Minibinder variants against a Comamonadaceae DUF2059 domain-containing protein

A tryptophan stands out among the leucine, phenylalanine and methionine side chains at this largely helical site on a DUF2059 domain-containing protein from Comamonadaceae. An 88-residue minibinder meets the site with its third and fourth helices and the loop between them. All structures and binding outcomes here are computed, and none has been checked by experiment.

Target sequence: MKSWILAAALGMTAIAPASAQTTQALAYKLAEVTVGENFKDVKVLIDGAFDNLQKTAAASGKSDRTLEIWVEEMKNAMNRENFIKVIGDVWARDMTRDELQQALDFVTSPVGRKFQMASETVKSPRNLAPIFRDACDRAKSRVTAAGGKATDLDAACSQFR

Starting binder, the initial lead: SKLDELAAALEAAPSNSSSDSLINYIKSLIKALEDNDNPTPEELGEAMMLTLFAAVKFGAGVDLSNEDDKKEVNDLSKKLSKVIIDKA

A model of the two together, with the target as the first chain:
């Protein structure tokens, strides 16, 4: 039981590059500004997976204090600050100071904030509906031409009106 | 190994996909473990870590306000947990 938990725990060390303080500071700042609310949803999924593992082990009589401690430490490690550090460390390795400064200037500018907000609204069903409404109209026409009933598509297609 | 193939597939896959990306990846992990009659502790640990990495990579594509998708992800997580614990 415990050996596979230990094997999973052992492999995740990364050493941050020996970079100029200004480059690394800019990378962390950029990561902080751009790490969005999506982390909360990812955290919910990860916590749920560990909770299911722990519940399943308990129901099978295979839970022990070692598993409980490991689950707690893994869930605690999946936090916003650790994600900012990982993302910032990668950006500090892969981007120059000037590139990081330019990116930070953009994302903190009024147009950068507006672009980020507009980019999030693209995923809205309301903004995407015209694409799928057109596809529904074409699908209904093809179903009719093939001898089927276009009304069989009404339930699926009504959500795009 | 199959888990090594899944690790490579995860690294190569695009990150901001739909909930189908996470769902299909978890299904593949379950099948890889079910097809291995006697996984080592290291393989079981790898499967759990790949689940974690998949949640990080694909999790933004999961709409948690969609109750059907939320339930499917949770049900697959429970199934994966059972396969891991039964073989541990």
């Amino acid at each position: 039981m415990k050996s596979w938990i230990l094997a999973a725990a052992l492999g995740m060390t990364a050493i941050a590059p020996a970079s100029a303080q200004t480059t690394q500071a800019l990378a962390y700042k950029l990561a902080e500004v751009t790490v969005g609310e999506n982390f909360k949803d990812v955290k919910v999924l990860i916590d749920g997976a560990f909770d299911n593992l722990q519940k399943t082990a308990a129901a099978s009589g295979k839970s022990d204090r070692t598993l409980e401690i490991w689950v707690e430490e893994m869930k605690n490690a999946m936090n916003r600050e650790n994600f900012i550090k990982v993302i910032g460390d990668v950006w500090a390795r892969d981007m120059t100071r000037d590139e990081l400064q330019q990116a930070l200037d953009f994302v903190t500018s009024p147009v950068g904030r507006k672009f980020q907000m507009a980019s999030e609204t693209v995923k809205s069903p309301r903004n995407l509906a015209p694409i799928f409404r057109d596809a529904c109209d074409r699908a209904k026409s093809r179903v009719t031409a093939a001898g089927g009933k276009a009304t069989d598509l009404d339930a699926a297609c009504s959500q795009f009106r | 190994s199959k888990l090594d193939e899944l690790a490579a597939a995860l690294e190569a896959a695009p990150s901001n996909s739909s909930s189908d990306s996470l769902i299909n990846y978890i299904k593949s992990l379950i099948k890889a473990l079910e097809d291995n009659d006697n996984p080592t502790p290291e393989e079981l640990g790898e499967a759990m870590m790949l689940t974690l990495f998949a949640a990080v990579k694909f999790g933004a594509g999961v709409d948690l306000s969609n109750e059907d998708d939320k339930k499917e992800v949770n049900d697959l997580s429970k199934k994966l947990s059972k396969v891991i614990i039964d073989k541990a």

L44W enlarges a leucine in binder helix 3 that has no stable contact with the target. With this substitution, the modelled complex seems more loosely bound, so the starting design stays. The tryptophan finds no lasting partner either, and the contacts do not explain the loss.

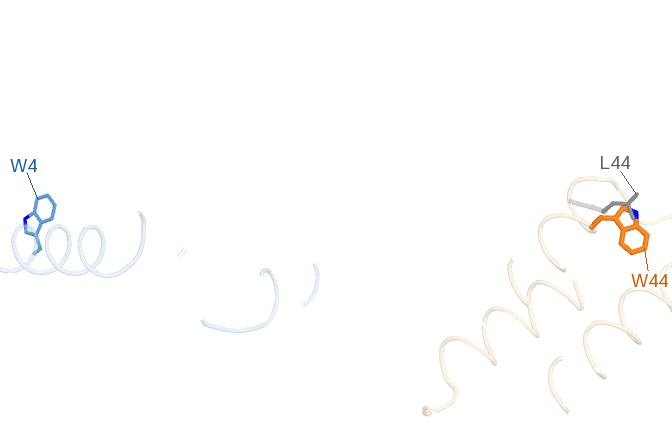
L44W near target W4, with the old side chain in gray, the new one in orange and the target in blue. Only one of the repeated predictions is pictured each time, with dashes for its possible hydrogen bonds; the discussion ignores those that don't recur across predictions.

K78Y replaces a helix 4 lysine that rests against target N52. The variant's predicted engagement with the target remains about steady, and it is not kept. The tyrosine reaches target T56 as well as N52, but binder M49 and L64 lose touch with target M74 and L45, respectively, so gains and losses may cancel.

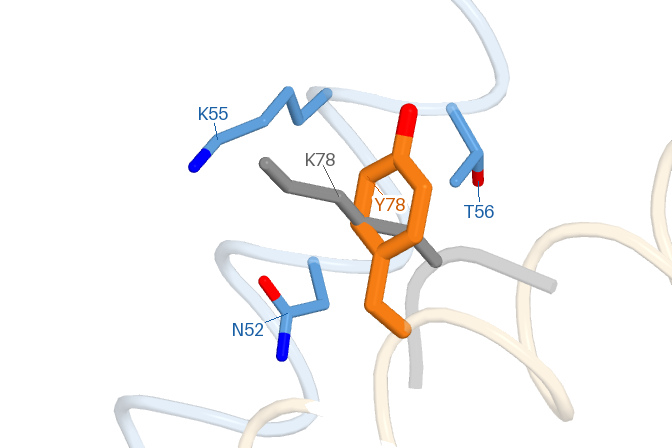
K78Y with target N52, K55 and T56.

M48F changes a helix 3 methionine lying against target F50, L53 and W70. Once it is made, the binder is expected to grip more tightly, and this variant becomes the current lead. The phenylalanine keeps those partners and adds target A49, although contacts from binder L52 to target I46 and from binder L64 to target L45 lapse. A rigid ring probably fills this aromatic, nonpolar patch better than a flexible methionine.

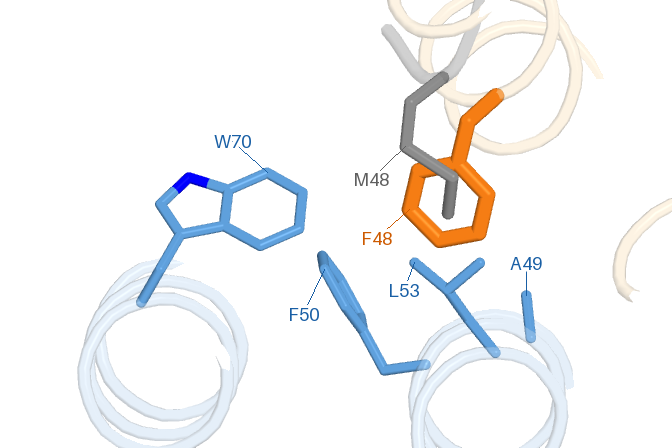
M48F with target A49, F50, L53 and W70.

S19A removes a hydroxyl in binder helix 2, away from the interface. Bearing this substitution, the binder is predicted to bind with about the same strength, and the lead is unchanged. The alanine is also out of the target's reach, which likely explains the result.

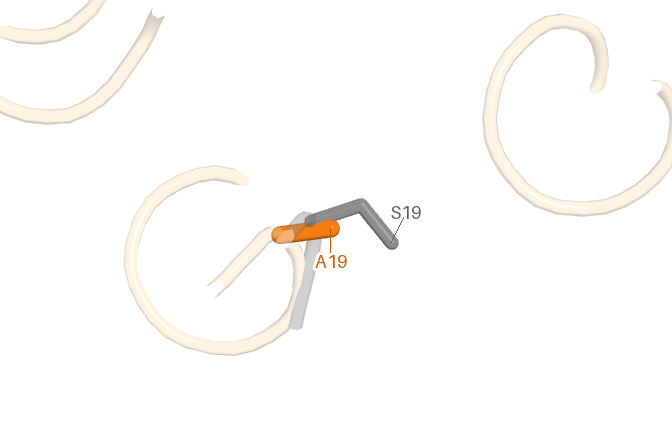
S19A, with no target residue close enough to draw.

K78Y + I84T alters two helix 4 residues, the lysine against target N52 and an isoleucine that grazes target L53. The pair is computed to disfavor binding and is dropped. The tyrosine again meets target N52 and T56, while the threonine holds no contact. K78Y alone is neutral in the starting design, which casts suspicion on losing the nonpolar isoleucine, but I84T is never tested separately.

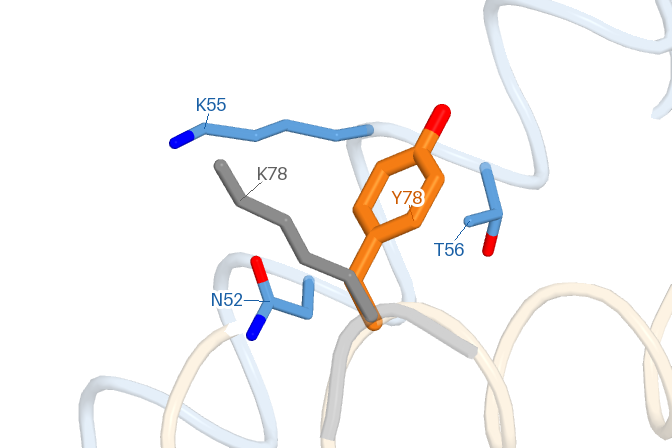
K78Y in the paired variant, with target N52, K55 and T56.

F48D puts an aspartate in place of the binder ring that sits against target A49, F50, L53 and W70. The modelled complex seems far more loosely bound, and the lead keeps F48. The aspartate only brushes L53 and W70, and binder L52 shifts from target F50 to I46. A short, charged side chain probably leaves the patch unfilled and is costly to strip of water, consistent with its ranking below both methionine and phenylalanine.

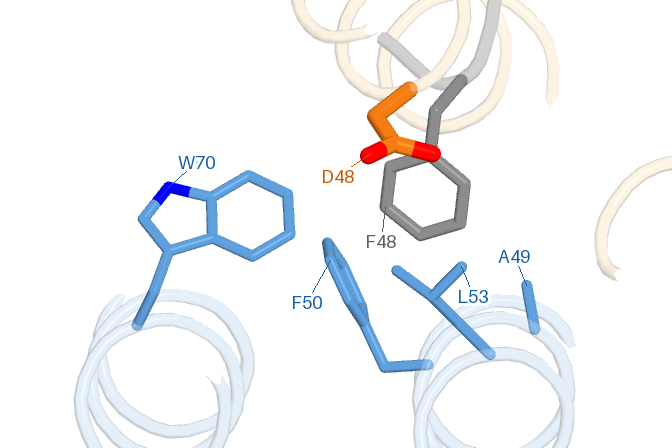
F48D with target A49, F50, L53 and W70.

G59M + I85T changes a helix 3 glycine that skims target V42 and L45, and a helix 4 isoleucine nestled against target L53, T56, A57 and K62. Predicted engagement fades, so neither is carried forward. The methionine meets V42, while the threonine keeps a backbone hydrogen bond to K62 but loses L53. Binder loop residues V62 and L64 also part from target L45 and V44, respectively. Thinner packing at position 85, a disturbed loop or both could be responsible.

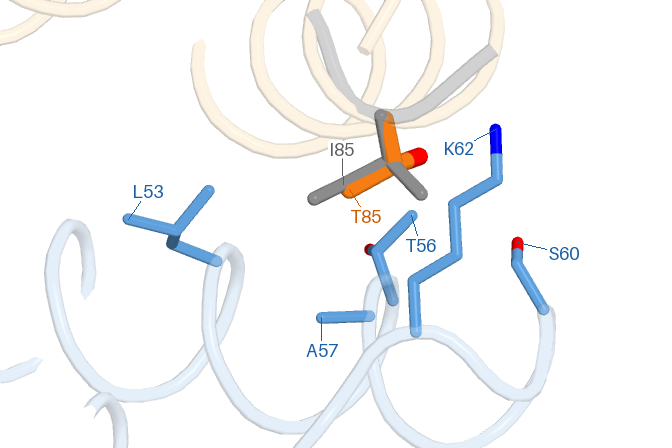
I85T with target L53, T56, A57, S60 and K62.

A88E replaces the binder's terminal alanine, whose backbone hydrogen-bonds to target K62. The variant is expected to grip about as tightly as the current lead, which stays. The glutamate lies against target W4 instead, perhaps an even trade at a mobile chain end.

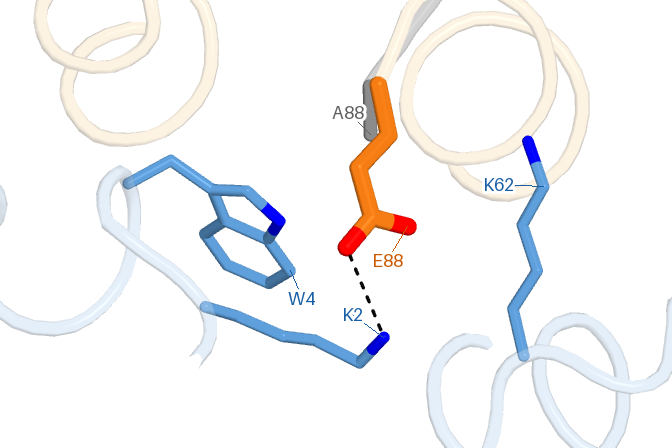
A88E with target K2, W4 and K62, the old binder laid onto the new pose.

L52I + V73I changes a helix 3 leucine touching target F50 and M78, and a helix 4 valine in glancing contact with target L45. Bearing both substitutions, the binder is predicted to bind more strongly, and they join M48F in the current lead. Each isoleucine keeps its predecessor's partners, and binder M49 gains target W70. A subtle improvement in nonpolar fit is plausible, but neither substitution can be credited alone.

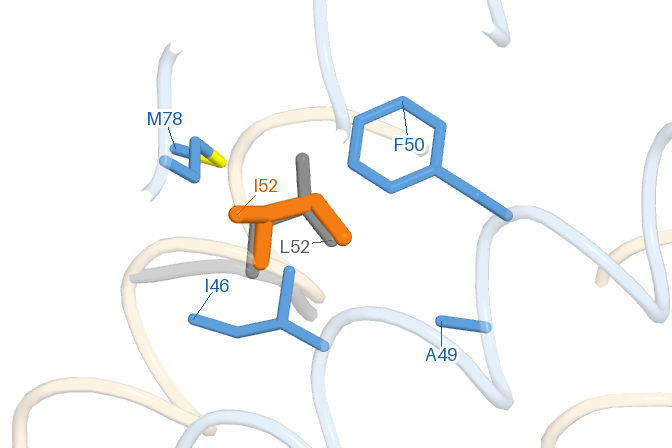
L52I with target I46, A49, F50 and M78.

K57Y + S81E replaces a helix 3 lysine that just reaches target K2, and a helix 4 serine that sits against target L53 and T56 and hydrogen-bonds to the L53 backbone. The pair is computed to disfavor binding heavily and is discarded. The model cannot place this variant reliably, so its contacts are unknown. A larger, charged glutamate may not fit the serine's close quarters, though the tyrosine could also contribute.

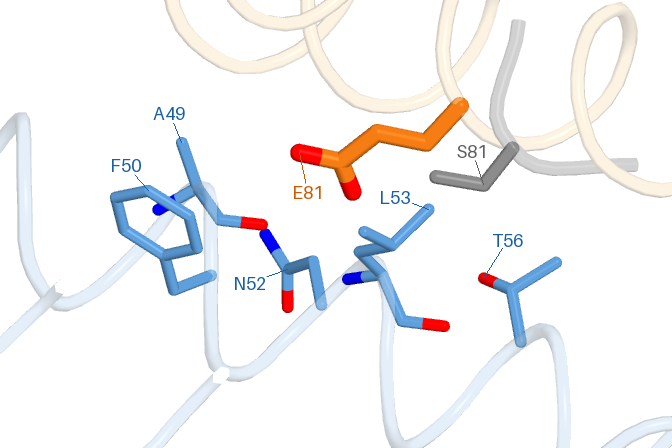
S81E with target A49, F50, N52, L53 and T56.

A55E lengthens a helix 3 alanine that lightly touches target V42, L45 and I46. With it, the modelled complex seems about as tightly bound, and the lead retains alanine. The glutamate lies along L45 and I46 and hydrogen-bonds to the I46 backbone. The cost of placing a charge among nonpolar residues may offset these gains.

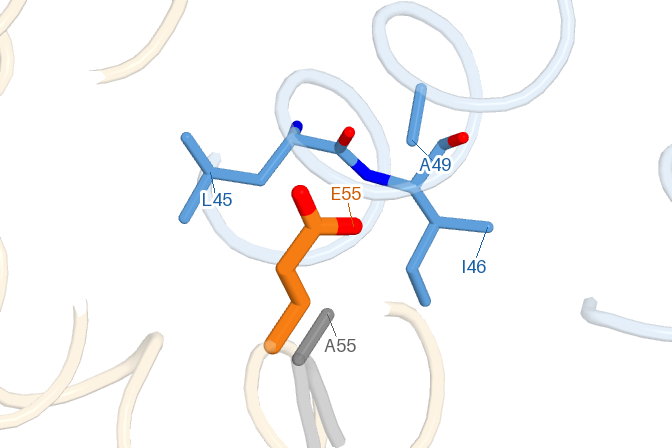
A55E with target L45, I46 and A49.

E11R + I73M reverses the charge of a helix 1 glutamate with no regular target partner and replaces the binder isoleucine that grazes target L45. Predicted engagement holds roughly steady, and the pair is not adopted. The arginine stays unengaged, while the methionine settles more fully against L45, apparently to little benefit.

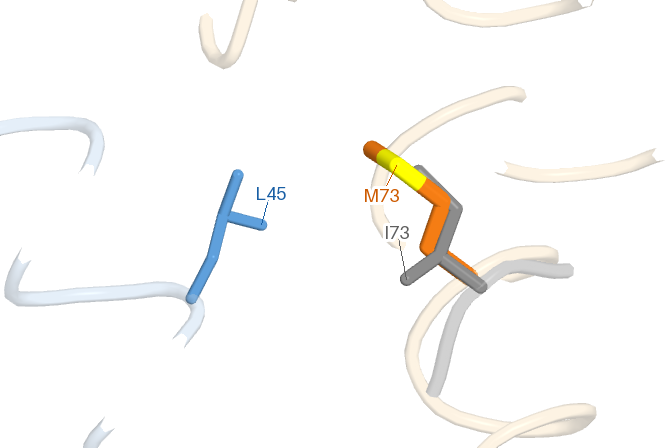
I73M with target L45.

E11I makes that same uninvolved binder glutamate nonpolar. The binder is expected to hold the target about as firmly as the current lead, which is retained. The isoleucine forms no persistent contact, suggesting that it has no target surface to bury against.

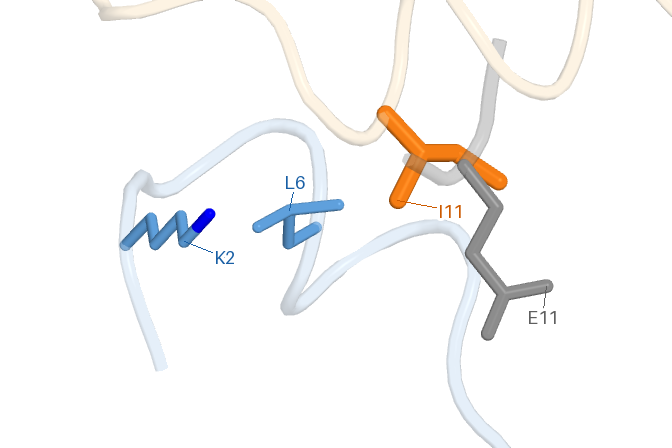
E11I with target K2 and L6.

I85H swaps the helix 4 isoleucine on target L53, T56, A57 and K62 for histidine. With this substitution, the binder is predicted to bind far less strongly, so I85 stays. No dependable bound arrangement emerges. A polar, flat ring probably fits poorly where the aliphatic side chain lies, in keeping with the decline of the variant containing I85T.

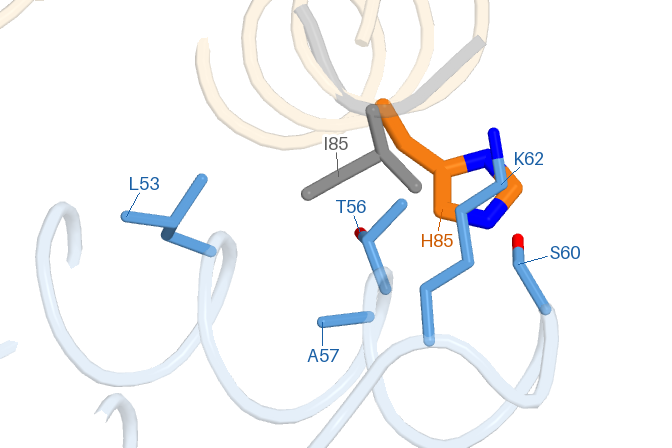
I85H with target L53, T56, A57, S60 and K62, the variant laid onto the earlier design's pose.

E11D shortens the helix 1 glutamate, which has no lasting target contact, while preserving its charge. Its computed influence on binding is about neutral, and the lead stands. The aspartate likewise has no partner, so this position seems to matter little to the interface.

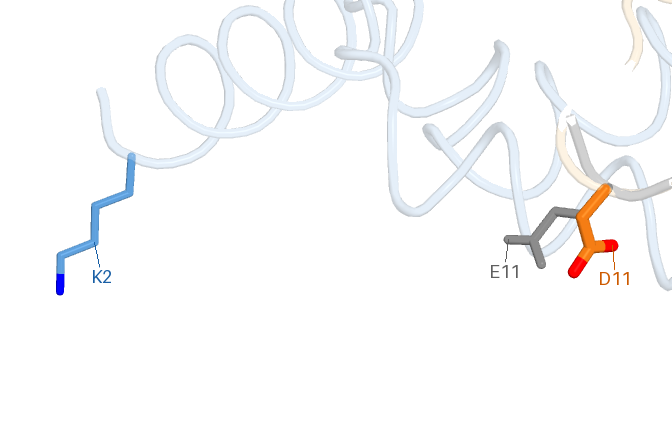
E11D with target K2.

The best design overall is M48F + L52I + V73I, with a confidently modelled interface and far better predicted binding than the start.

Final binder sequence: SKLDELAAALEAAPSNSSSDSLINYIKSLIKALEDNDNPTPEELGEAFMLTIFAAVKFGAGVDLSNEDDKKEINDLSKKLSKVIIDKA

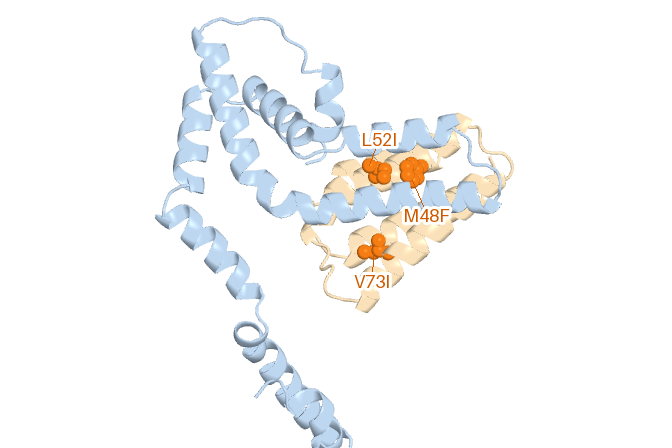
The final complex, with the target in pale blue, the binder in pale orange and the side chains from M48F + L52I + V73I as orange spheres.

The predictions favor a binder whose helix 3 covers the nonpolar patch around target F50, L53 and W70. Phenylalanine is the best residue tried at binder position 48. Beside it, binder M49 meets target W70 and M74, binder I52 meets target F50 and M78, and binder V56 meets target I46 and F83. Isoleucines at binder positions 52 and 73 are supported as a pair.

On helix 4, the predictions favor keeping a branched, nonpolar isoleucine at position 85 and probably a small hydrogen-bonding serine at 81. Binder N74 and S77 hydrogen-bond to target N52, and the binder's V62 and L64 cover target D41, V44 and L45, although these binder positions are not varied. The clearest things to avoid are aspartate at 48 and histidine at 85, with K57Y + S81E, G59M + I85T and K78Y + I84T disfavored as pairs. The substitutions tried at binder positions 11, 19, 55 and 88 bring no predicted gain, even where they make new contacts.